# Mutating a minibinder against CcmA

The target was the cell shape determination protein CcmA from Candidatus Kuenenbacteria.

Target sequence: MGIFTSQNQDEIKPADAKQAKTFIGPLAVVEANITGKEKVVIAGTFSGILKIDGDLFVLESAQASGEFEAVNILIQGAVQGKILATEKIELSASARVTADIETKLISVQSGAVLNGHCQTNIT

Starting binder sequence: SNKSFDLQLRPISPNLAKLKIRYKGKTYEFLIDLKNGKFFYIDPGKAEEIKLKSINEVLEFVLQ

The predicted pose of the binder on its target:
């Protein structure tokens, strides 16, 4: 299917350094400490510490363990450990969570599995 | 002010889930009909349907 490589050199993605989103794909296995200010999406296997000033999405395919701190956290997959959301944690119906949780607001959809100690910070 | 509670939500069958909340020394148990979206408060000896529509509303009720 290749035709004209020089002519079809569609490449030039804008540099994503300032607009980068961290995406851990479904086949990835990552053990890391991650900090940042932008959205992180986990679709694969993660273990470690993630602390961001932004939103965290743990997709249905994900298995995440460790410590997670973000502004808003949406969980559709599996999470174990400690979770801190400075604003909101939302567990979708597919979520499977065993964690200590601290957040202002927790929203849990019917179908989710959740086991843990929770604290909500109401001002 | 923080509200601390333990929460266990687990399915007991494809259409039924149990929700247990422990708050301020008291345990609250609910049964959730996942197919029809109905919630039942479990008191020893009976289960009563409640007019709450979501787990979030149950949390608001229990935690006040």
């Amino acid at each position: 299917m290749g035709i004209f490589t020089s002519q079809n050199q569609d490449e030039i993605k804008p540099a994503d350094a300032k607009q980068a989103k961290t995406f851990i794909g479904p086949l990835a296995v990552v053990e890391a400490n991650i900090t940042g200010k932008e959205k992180v999406v986990i679709a694969g296997t993660f273990s470690g510490i993630l602390k961001i000033d932004g939103d965290l999405f743990v997709l249905e395919s994900a298995q995440a363990s460790g410590e997670f701190e973000a502004v808003n956290i949406l969980i559709q997959g599996a999470v174990q450990g400690k979770i801190l959301a400075t604003e909101k944690i939302e567990l979708s119906a597919s979520a499977r969570v065993t964690a200590d949780i601290e957040t202002k607001l927790i929203s849990v959809q019917s179908g989710a599995v959740l086991n843990g100690h929770c604290q909500t910070n109401i001002t | 002010s923080n509200k601390s509670f333990d929460l266990q939500l687990r399915p007991i069958s494809p259409n039924l889930a149990k929700l247990k909340i422990r708050y301020k020394g008291k345990t609250y148990e609910f049964l959730i009909d996942l197919k029809n979206g109905k919630f039942f408060y479990i008191d020893p000896g009976k289960a009563e349907e409640i007019k709450l529509k979501s787990i979030n509303e149950v949390l608001e009720f229990v935690l006040q």

All structures and effects on binding described here were computed, and none was measured.

## The helix beside target Ser107 and Val108

The first candidate had aspartate in place of Asn56, in the binder's helix, and the mutation was expected to help. Asparagine had rested against target Ser107 and hydrogen-bonded to it and to the backbone of target Val108. Aspartate, nearly identical in shape, did the same, so the contacts alone did not explain the gain, although a charged carboxylate may accept hydrogen bonds more strongly than an amide. This candidate became the parent, the design on which further mutations were made.

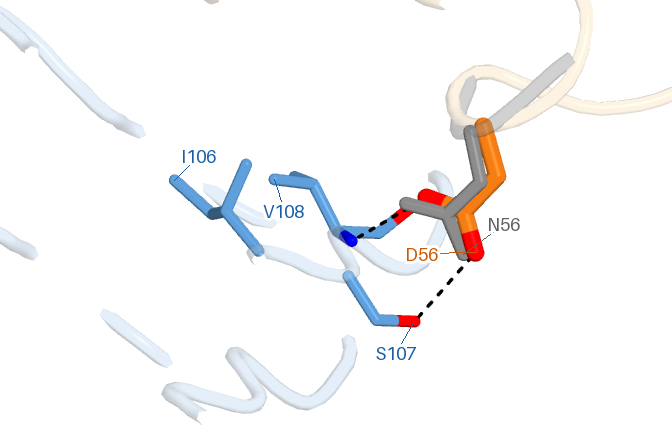
Aspartate in place of Asn56 near target Ile106, Ser107 and Val108, with the old side chain gray, the new one orange and target residues blue. Here and below, any dashes link polar atoms that lie close in one sampled model; the discussion ignores those that don't recur across predictions.

With valine in place of Asp56, the modelled interaction got much weaker. Valine's side chain cannot form the hydrogen bonds that aspartate had made to target Ser107 and Val108, and the candidate could not be placed reliably on the target. The site seemed to need a polar partner, and Asp56 stayed.

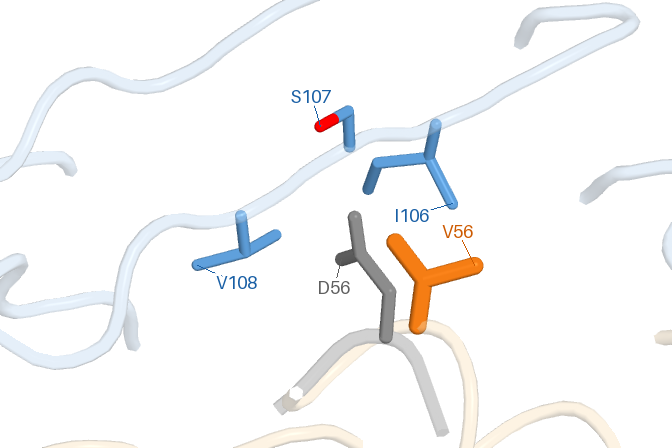
Valine in place of Asp56, with target Ile106, Ser107 and Val108.

Next door in the helix, phenylalanine in place of Ile55 was predicted to be strongly deleterious. Isoleucine had lain against target Val108, whereas the candidate had no dependable bound arrangement. Both residues are hydrophobic, so the likely difficulty was fitting a broad, rigid ring into the space available. The mutation was dropped.

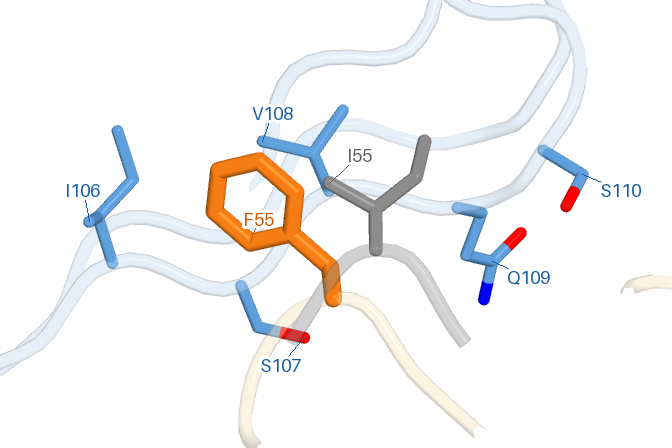
Phenylalanine in place of Ile55, alongside target residues Ile106 through Ser110.

## Strand and helix positions

Histidine in place of Leu7, in the binder's first strand, was expected to reduce affinity sharply. Leucine's backbone had hydrogen-bonded to that of target Gly116, as neighboring strands do in a β-sheet, while its side chain touched target Leu114. No trustworthy complex emerged with histidine, whose polar ring was probably a poor match for that nonpolar neighbor. Leu7 was retained.

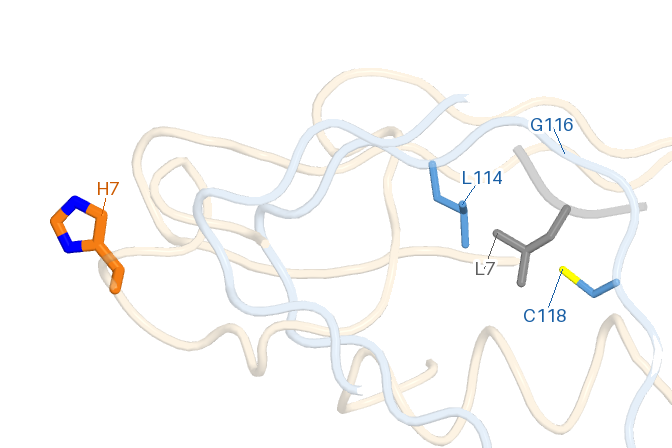
Histidine in place of Leu7, superimposed on the parent's pose, with target Leu114, Gly116 and Cys118.

For valine in place of Ile55, back in the helix, the predicted effect was positive. Valine preserved the contact with target Val108 and also met target Ser110. It is branched like isoleucine but one carbon smaller, which may have let the helix settle more comfortably against the target. The candidate became the new parent, carrying Val55 and Asp56.

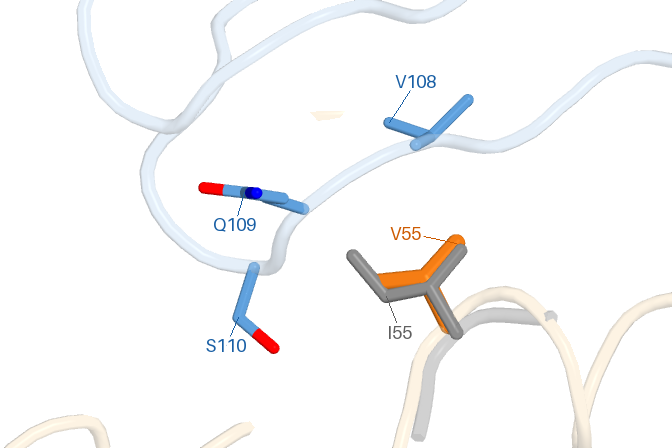
Valine in place of Ile55, with target Val108, Gln109 and Ser110.

Leucine in place of Lys18, in the second strand, was predicted to be neutral. Neither side chain made lasting contact with the target, which probably explains why exchanging a charge for a hydrophobic group mattered so little. The parent kept its lysine.

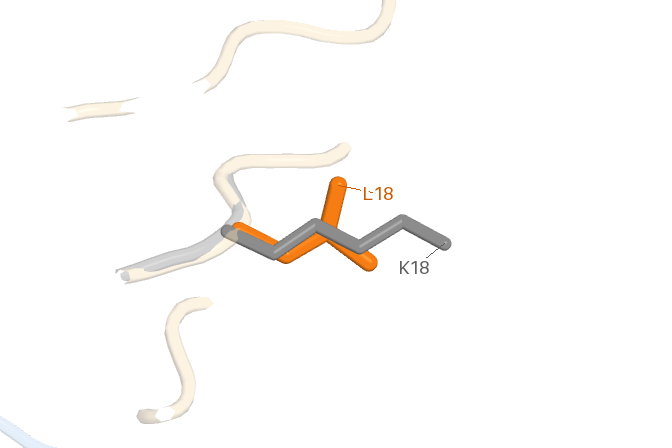
Leucine in place of Lys18, with no target residue near enough to be drawn.

Another candidate put leucine in place of Asp56, and this was expected to hurt badly. Aspartate's hydrogen bonds to target Ser107 and Val108 disappeared, and leucine only grazed target Ile106. A new contact elsewhere, between binder Ile32 and target Ser110, evidently did not compensate. As with valine, a hydrocarbon seemed unable to do this position's polar job, and the parent was unchanged.

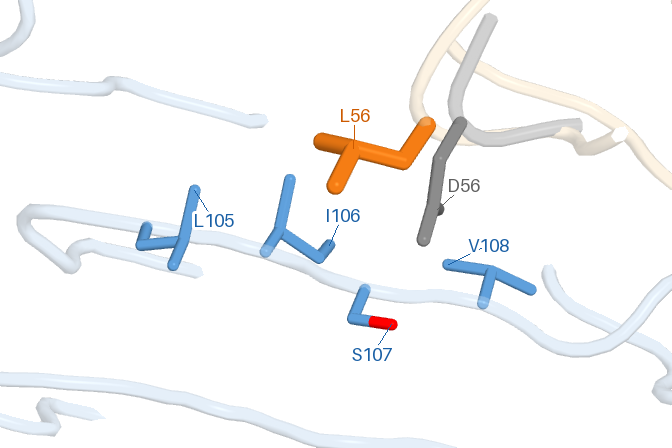
Leucine in place of Asp56, with target Leu105, Ile106, Ser107 and Val108.

One turn along the helix, phenylalanine in place of Leu59 had a large negative predicted effect. Leucine had only brushed target Ile106, yet with phenylalanine the binder's position on the target became uncertain. So slight a contact hardly explained the result; the ring may have crowded the interface or disturbed the binder's own packing. Leu59 remained.

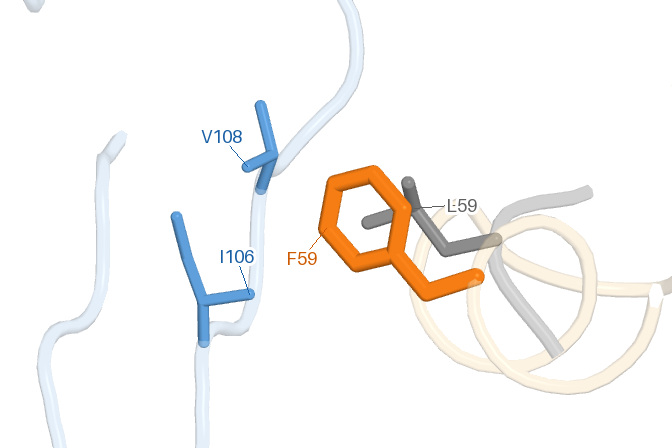
Phenylalanine in place of Leu59, with target Ile106 and Val108.

## Along the first strand

Arginine in place of Leu9 made the modelled interaction far weaker, and it was not kept. Leucine had nestled against target Ser110 and Ala112 while pairing its backbone with that of target Leu114. The arginine candidate yielded no reliable complex. A long, charged side chain is costly to shield from water, and these small, uncharged target residues probably offered little in return.

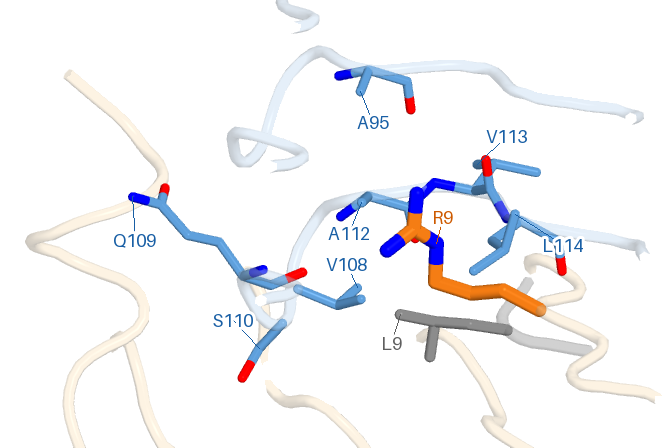
Arginine in place of Leu9, overlaid on the parent's pose, with target Ala95, Val108, Gln109, Ser110, Ala112, Val113 and Leu114.

Earlier in the same strand, leucine in place of Phe5 was expected to lower affinity greatly. Phenylalanine had covered target Cys118 and Thr120, with backbone hydrogen bonds to target His117 and Cys118. With leucine, no convincing bound pose was found. Hydrophobic character alone was apparently insufficient here, perhaps because the smaller side chain could not replace the ring's broad surface. Phe5 stayed.

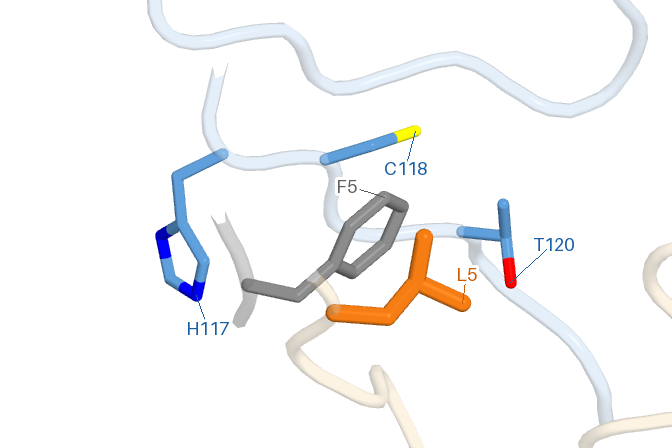
Leucine in place of Phe5, with target His117, Cys118 and Thr120.

A candidate combining leucine in place of Phe5 with isoleucine in place of Val55, in the helix, was predicted to be highly deleterious. The parent's Phe5 had lain over target Cys118 and Thr120, and its Val55 against target Val108 and Ser110, but this candidate's placement was too uncertain to assign contacts. Losing the ring had been enough for a large predicted loss by itself, and restoring the original isoleucine did not rescue it. Neither mutation was adopted.

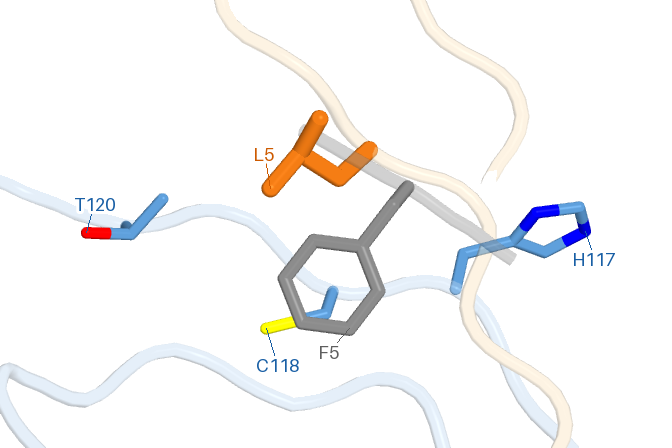
Leucine in place of Phe5, one of the candidate's two mutations, with target His117, Cys118 and Thr120.

Near the start of the strand, arginine in place of Lys3 left the modelled interaction about as it was. The backbone pairing with target Thr120 persisted, and arginine added a hydrogen bond to the same residue. Such a bond may gain little at the end of a strand, where water can compete for it. Lys3 was retained.

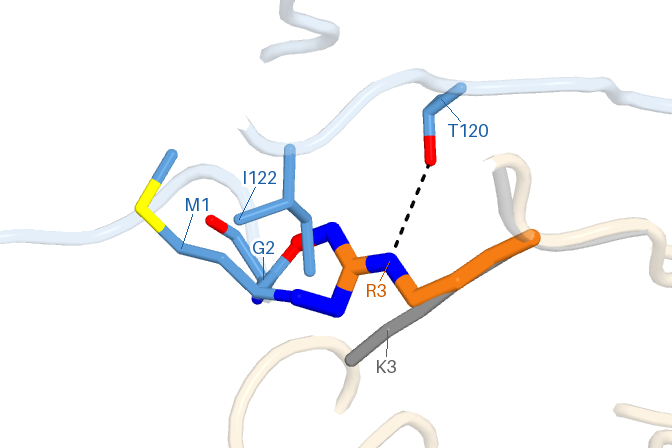
Arginine in place of Lys3, with the parent laid onto the candidate's pose and target Met1, Gly2, Thr120 and Ile122 drawn.

With lysine in place of Leu7, the predicted effect was strongly negative. In this parent, leucine had fitted against both target Leu114 and Cys118 while its backbone paired with target Gly116. The lysine candidate found no secure position on the target. Lysine has a hydrocarbon stem, but its charged tip needs water or a polar partner, and this nonpolar patch probably supplied neither. The mutation was discarded.

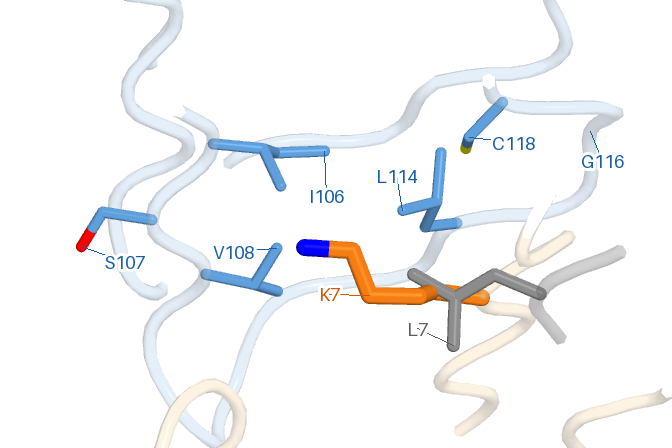
Lysine in place of Leu7, superimposed on the parent's pose, with target Ile106, Ser107, Val108, Leu114, Gly116 and Cys118.

Together, isoleucine in place of Leu7 and methionine in place of Leu9 were predicted to be neutral. Isoleucine still touched target Leu114 but no longer Cys118, and methionine still touched target Ala112 but no longer Ser110. Backbone pairing with target Gly116 and Leu114 survived. These positions seemed to tolerate some change of shape when the side chains stayed nonpolar, although neither mutation was tested alone. The parent kept both leucines.

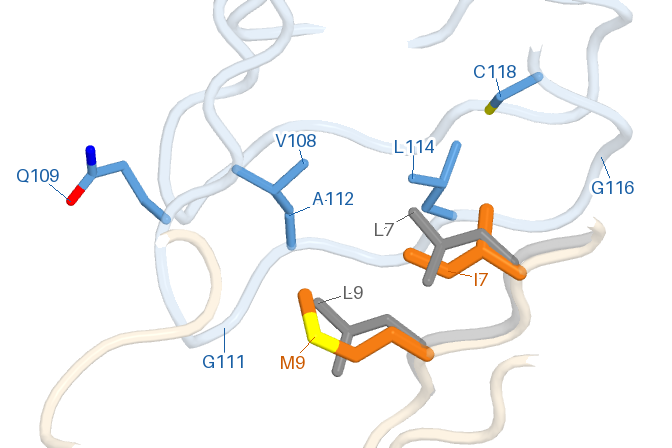
Methionine in place of Leu9 and isoleucine in place of Leu7, with target Val108, Gln109, Gly111, Ala112, Leu114, Gly116 and Cys118.

## Around the target loop from Gln109 to Ala112

Glycine in place of Leu34, in one of the binder's loops, was expected to hurt considerably. Leucine had leaned on target Ser110, whereas glycine, which has no side chain, made no persistent contact with the target. The contact between binder Val55 and target Ser110 was lost as well. Removing the leucine may have both uncovered the target's loop and loosened the binder's own, since glycine allows the backbone much more freedom. Leu34 was kept.

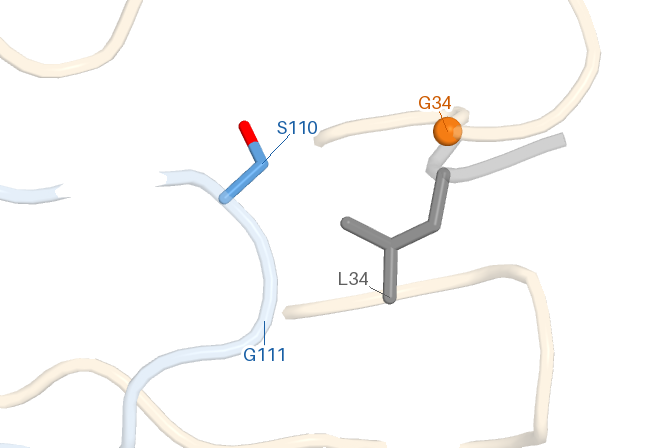
Glycine in place of Leu34, with target Ser110 and Gly111.

A candidate with glutamine in place of Ala17, in the second strand, and valine in place of Ile42, in the fourth, was expected to enhance affinity greatly. Alanine had made no stable contact with the target, but the longer glutamine reached target Gly111 and hydrogen-bonded to the backbone of both Gly111 and Ala112. Position 42 had no lasting contact before or after. Elsewhere, binder Leu34 gained a contact with target Gly111, while Val55 lost its contact with target Ser110.

Loops often leave backbone groups unpaired, and glutamine's amide can both donate and accept hydrogen bonds, so the new bonds offered a plausible reason for the gain. The mutations were never tested separately, however, and Val42 could have contributed through the binder's own packing. Both were carried forward, joining Val55 and Asp56 in the new parent.

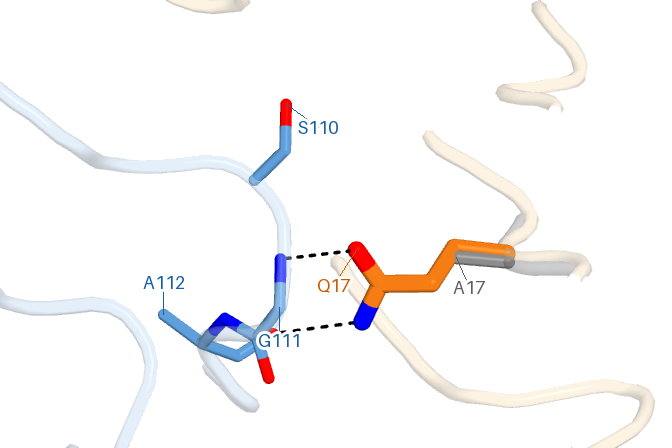
Glutamine in place of Ala17, one of the candidate's two mutations, with target Ser110, Gly111 and Ala112.

## The first strand and the helix

Histidine in place of Leu7, now made on this parent, left the modelled interaction much weaker. Leucine had again been in contact with target Leu114 and Cys118, its backbone paired with target Gly116, and again the histidine candidate could not be positioned with confidence. The parent's added bonds to the target loop apparently could not offset a polar ring at this nonpolar site. Leu7 stayed.

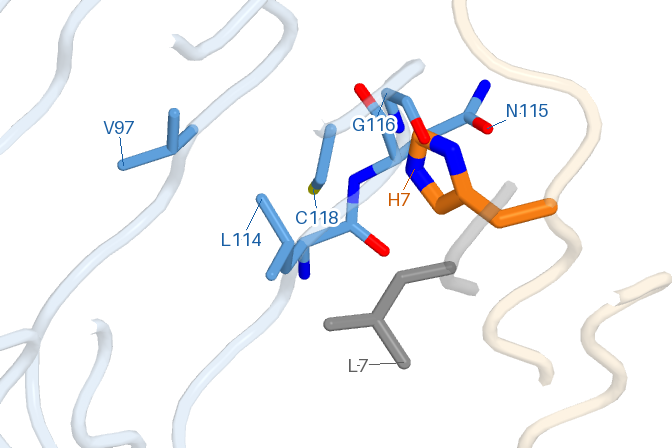
Histidine in place of Leu7, overlaid on the parent's pose, with target Val97, Leu114, Asn115, Gly116 and Cys118.

Arginine in place of Lys3, combined with alanine in place of Val55, was predicted to be severely deleterious. Arginine maintained the backbone pairing with target Thr120 and also lay against target Ile122. In the helix, valine's firm contact with target Val108 gave way to alanine's faint contacts with target Val108 and Ser110. Since the arginine alone had been neutral on an earlier parent, alanine was the likelier cause, though it was not tested by itself. Its single methyl group was probably too small to fill a space for which phenylalanine had seemed too large. Neither mutation was retained.

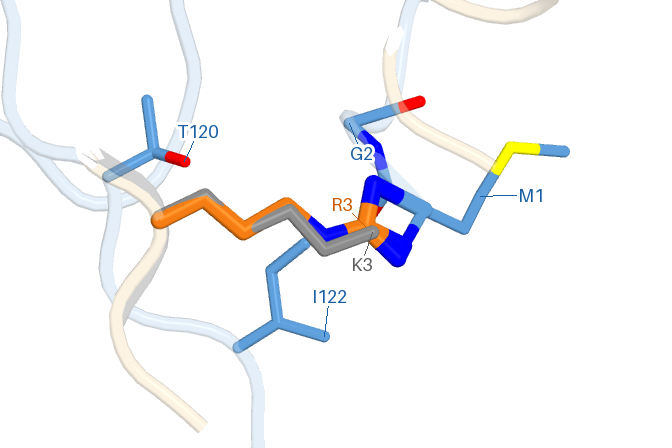
Arginine in place of Lys3, one of the candidate's two mutations, with target Met1, Gly2, Thr120 and Ile122.

Tryptophan in place of Asp56 was expected to reduce affinity substantially. Aspartate's hydrogen bonds to target Ser107 and the Val108 backbone vanished, and the large ring merely skimmed target Ile106, Ser107 and Val108. Valine, leucine and tryptophan differ widely in size, but none has a side-chain oxygen to accept a hydrogen bond, which suggested a common reason for their predicted losses. The parent kept its aspartate.

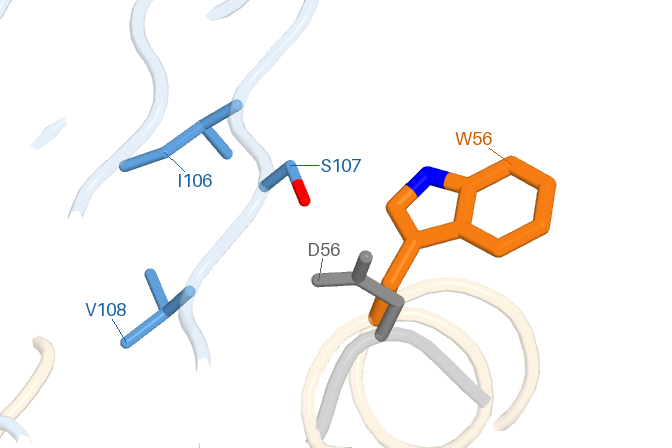
Tryptophan in place of Asp56, with target Ile106, Ser107 and Val108.

## What the predictions favor against CcmA

The best design overall had glutamine in place of Ala17, valine in place of Ile42, valine in place of Ile55 and aspartate in place of Asn56. Its modelled interaction was far stronger than that of the starting binder, and its interface was predicted with confidence.

Final binder sequence: SNKSFDLQLRPISPNLQKLKIRYKGKTYEFLIDLKNGKFFYVDPGKAEEIKLKSVDEVLEFVLQ

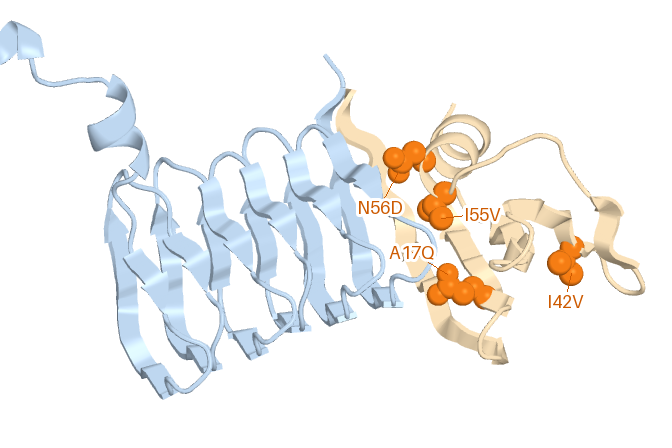
The whole final complex, with the target pale blue, the binder pale orange and the side chains that differ from the start shown as orange spheres.

The predictions favored a binder that laid a strand alongside the target's, with the backbones of binder positions 3, 5, 7 and 9 paired with target Thr120, Cys118, Gly116 and Leu114, respectively. Along it, they favored phenylalanine at position 5, over target Cys118 and Thr120, and nonpolar, leucine-sized side chains at positions 7 and 9, against target Leu114 and Ala112. Binder Ser4 and Asp6 hydrogen-bonded to target His117, and Pro11 rested on target Val113, but these three positions were never varied.

In the helix, the predictions favored a compact, branched hydrophobic residue at position 55, against target Val108, with valine ahead of isoleucine. Position 56 called for a short hydrogen-bond acceptor facing target Ser107 and the Val108 backbone, with aspartate ahead of asparagine. At the target loop, they favored leucine at position 34, covering target Ser110 and Gly111, and probably glutamine at position 17, bonding to the backbone of target Gly111 and Ala112, although its benefit was not separated from that of Val42.

The changes the predictions warned against were polar or charged side chains at position 7, arginine at 9, shrinking Phe5 to leucine, stripping the side chain from Leu34, phenylalanine at 55 or 59, probably alanine at 55, and hydrophobic replacements for Asp56.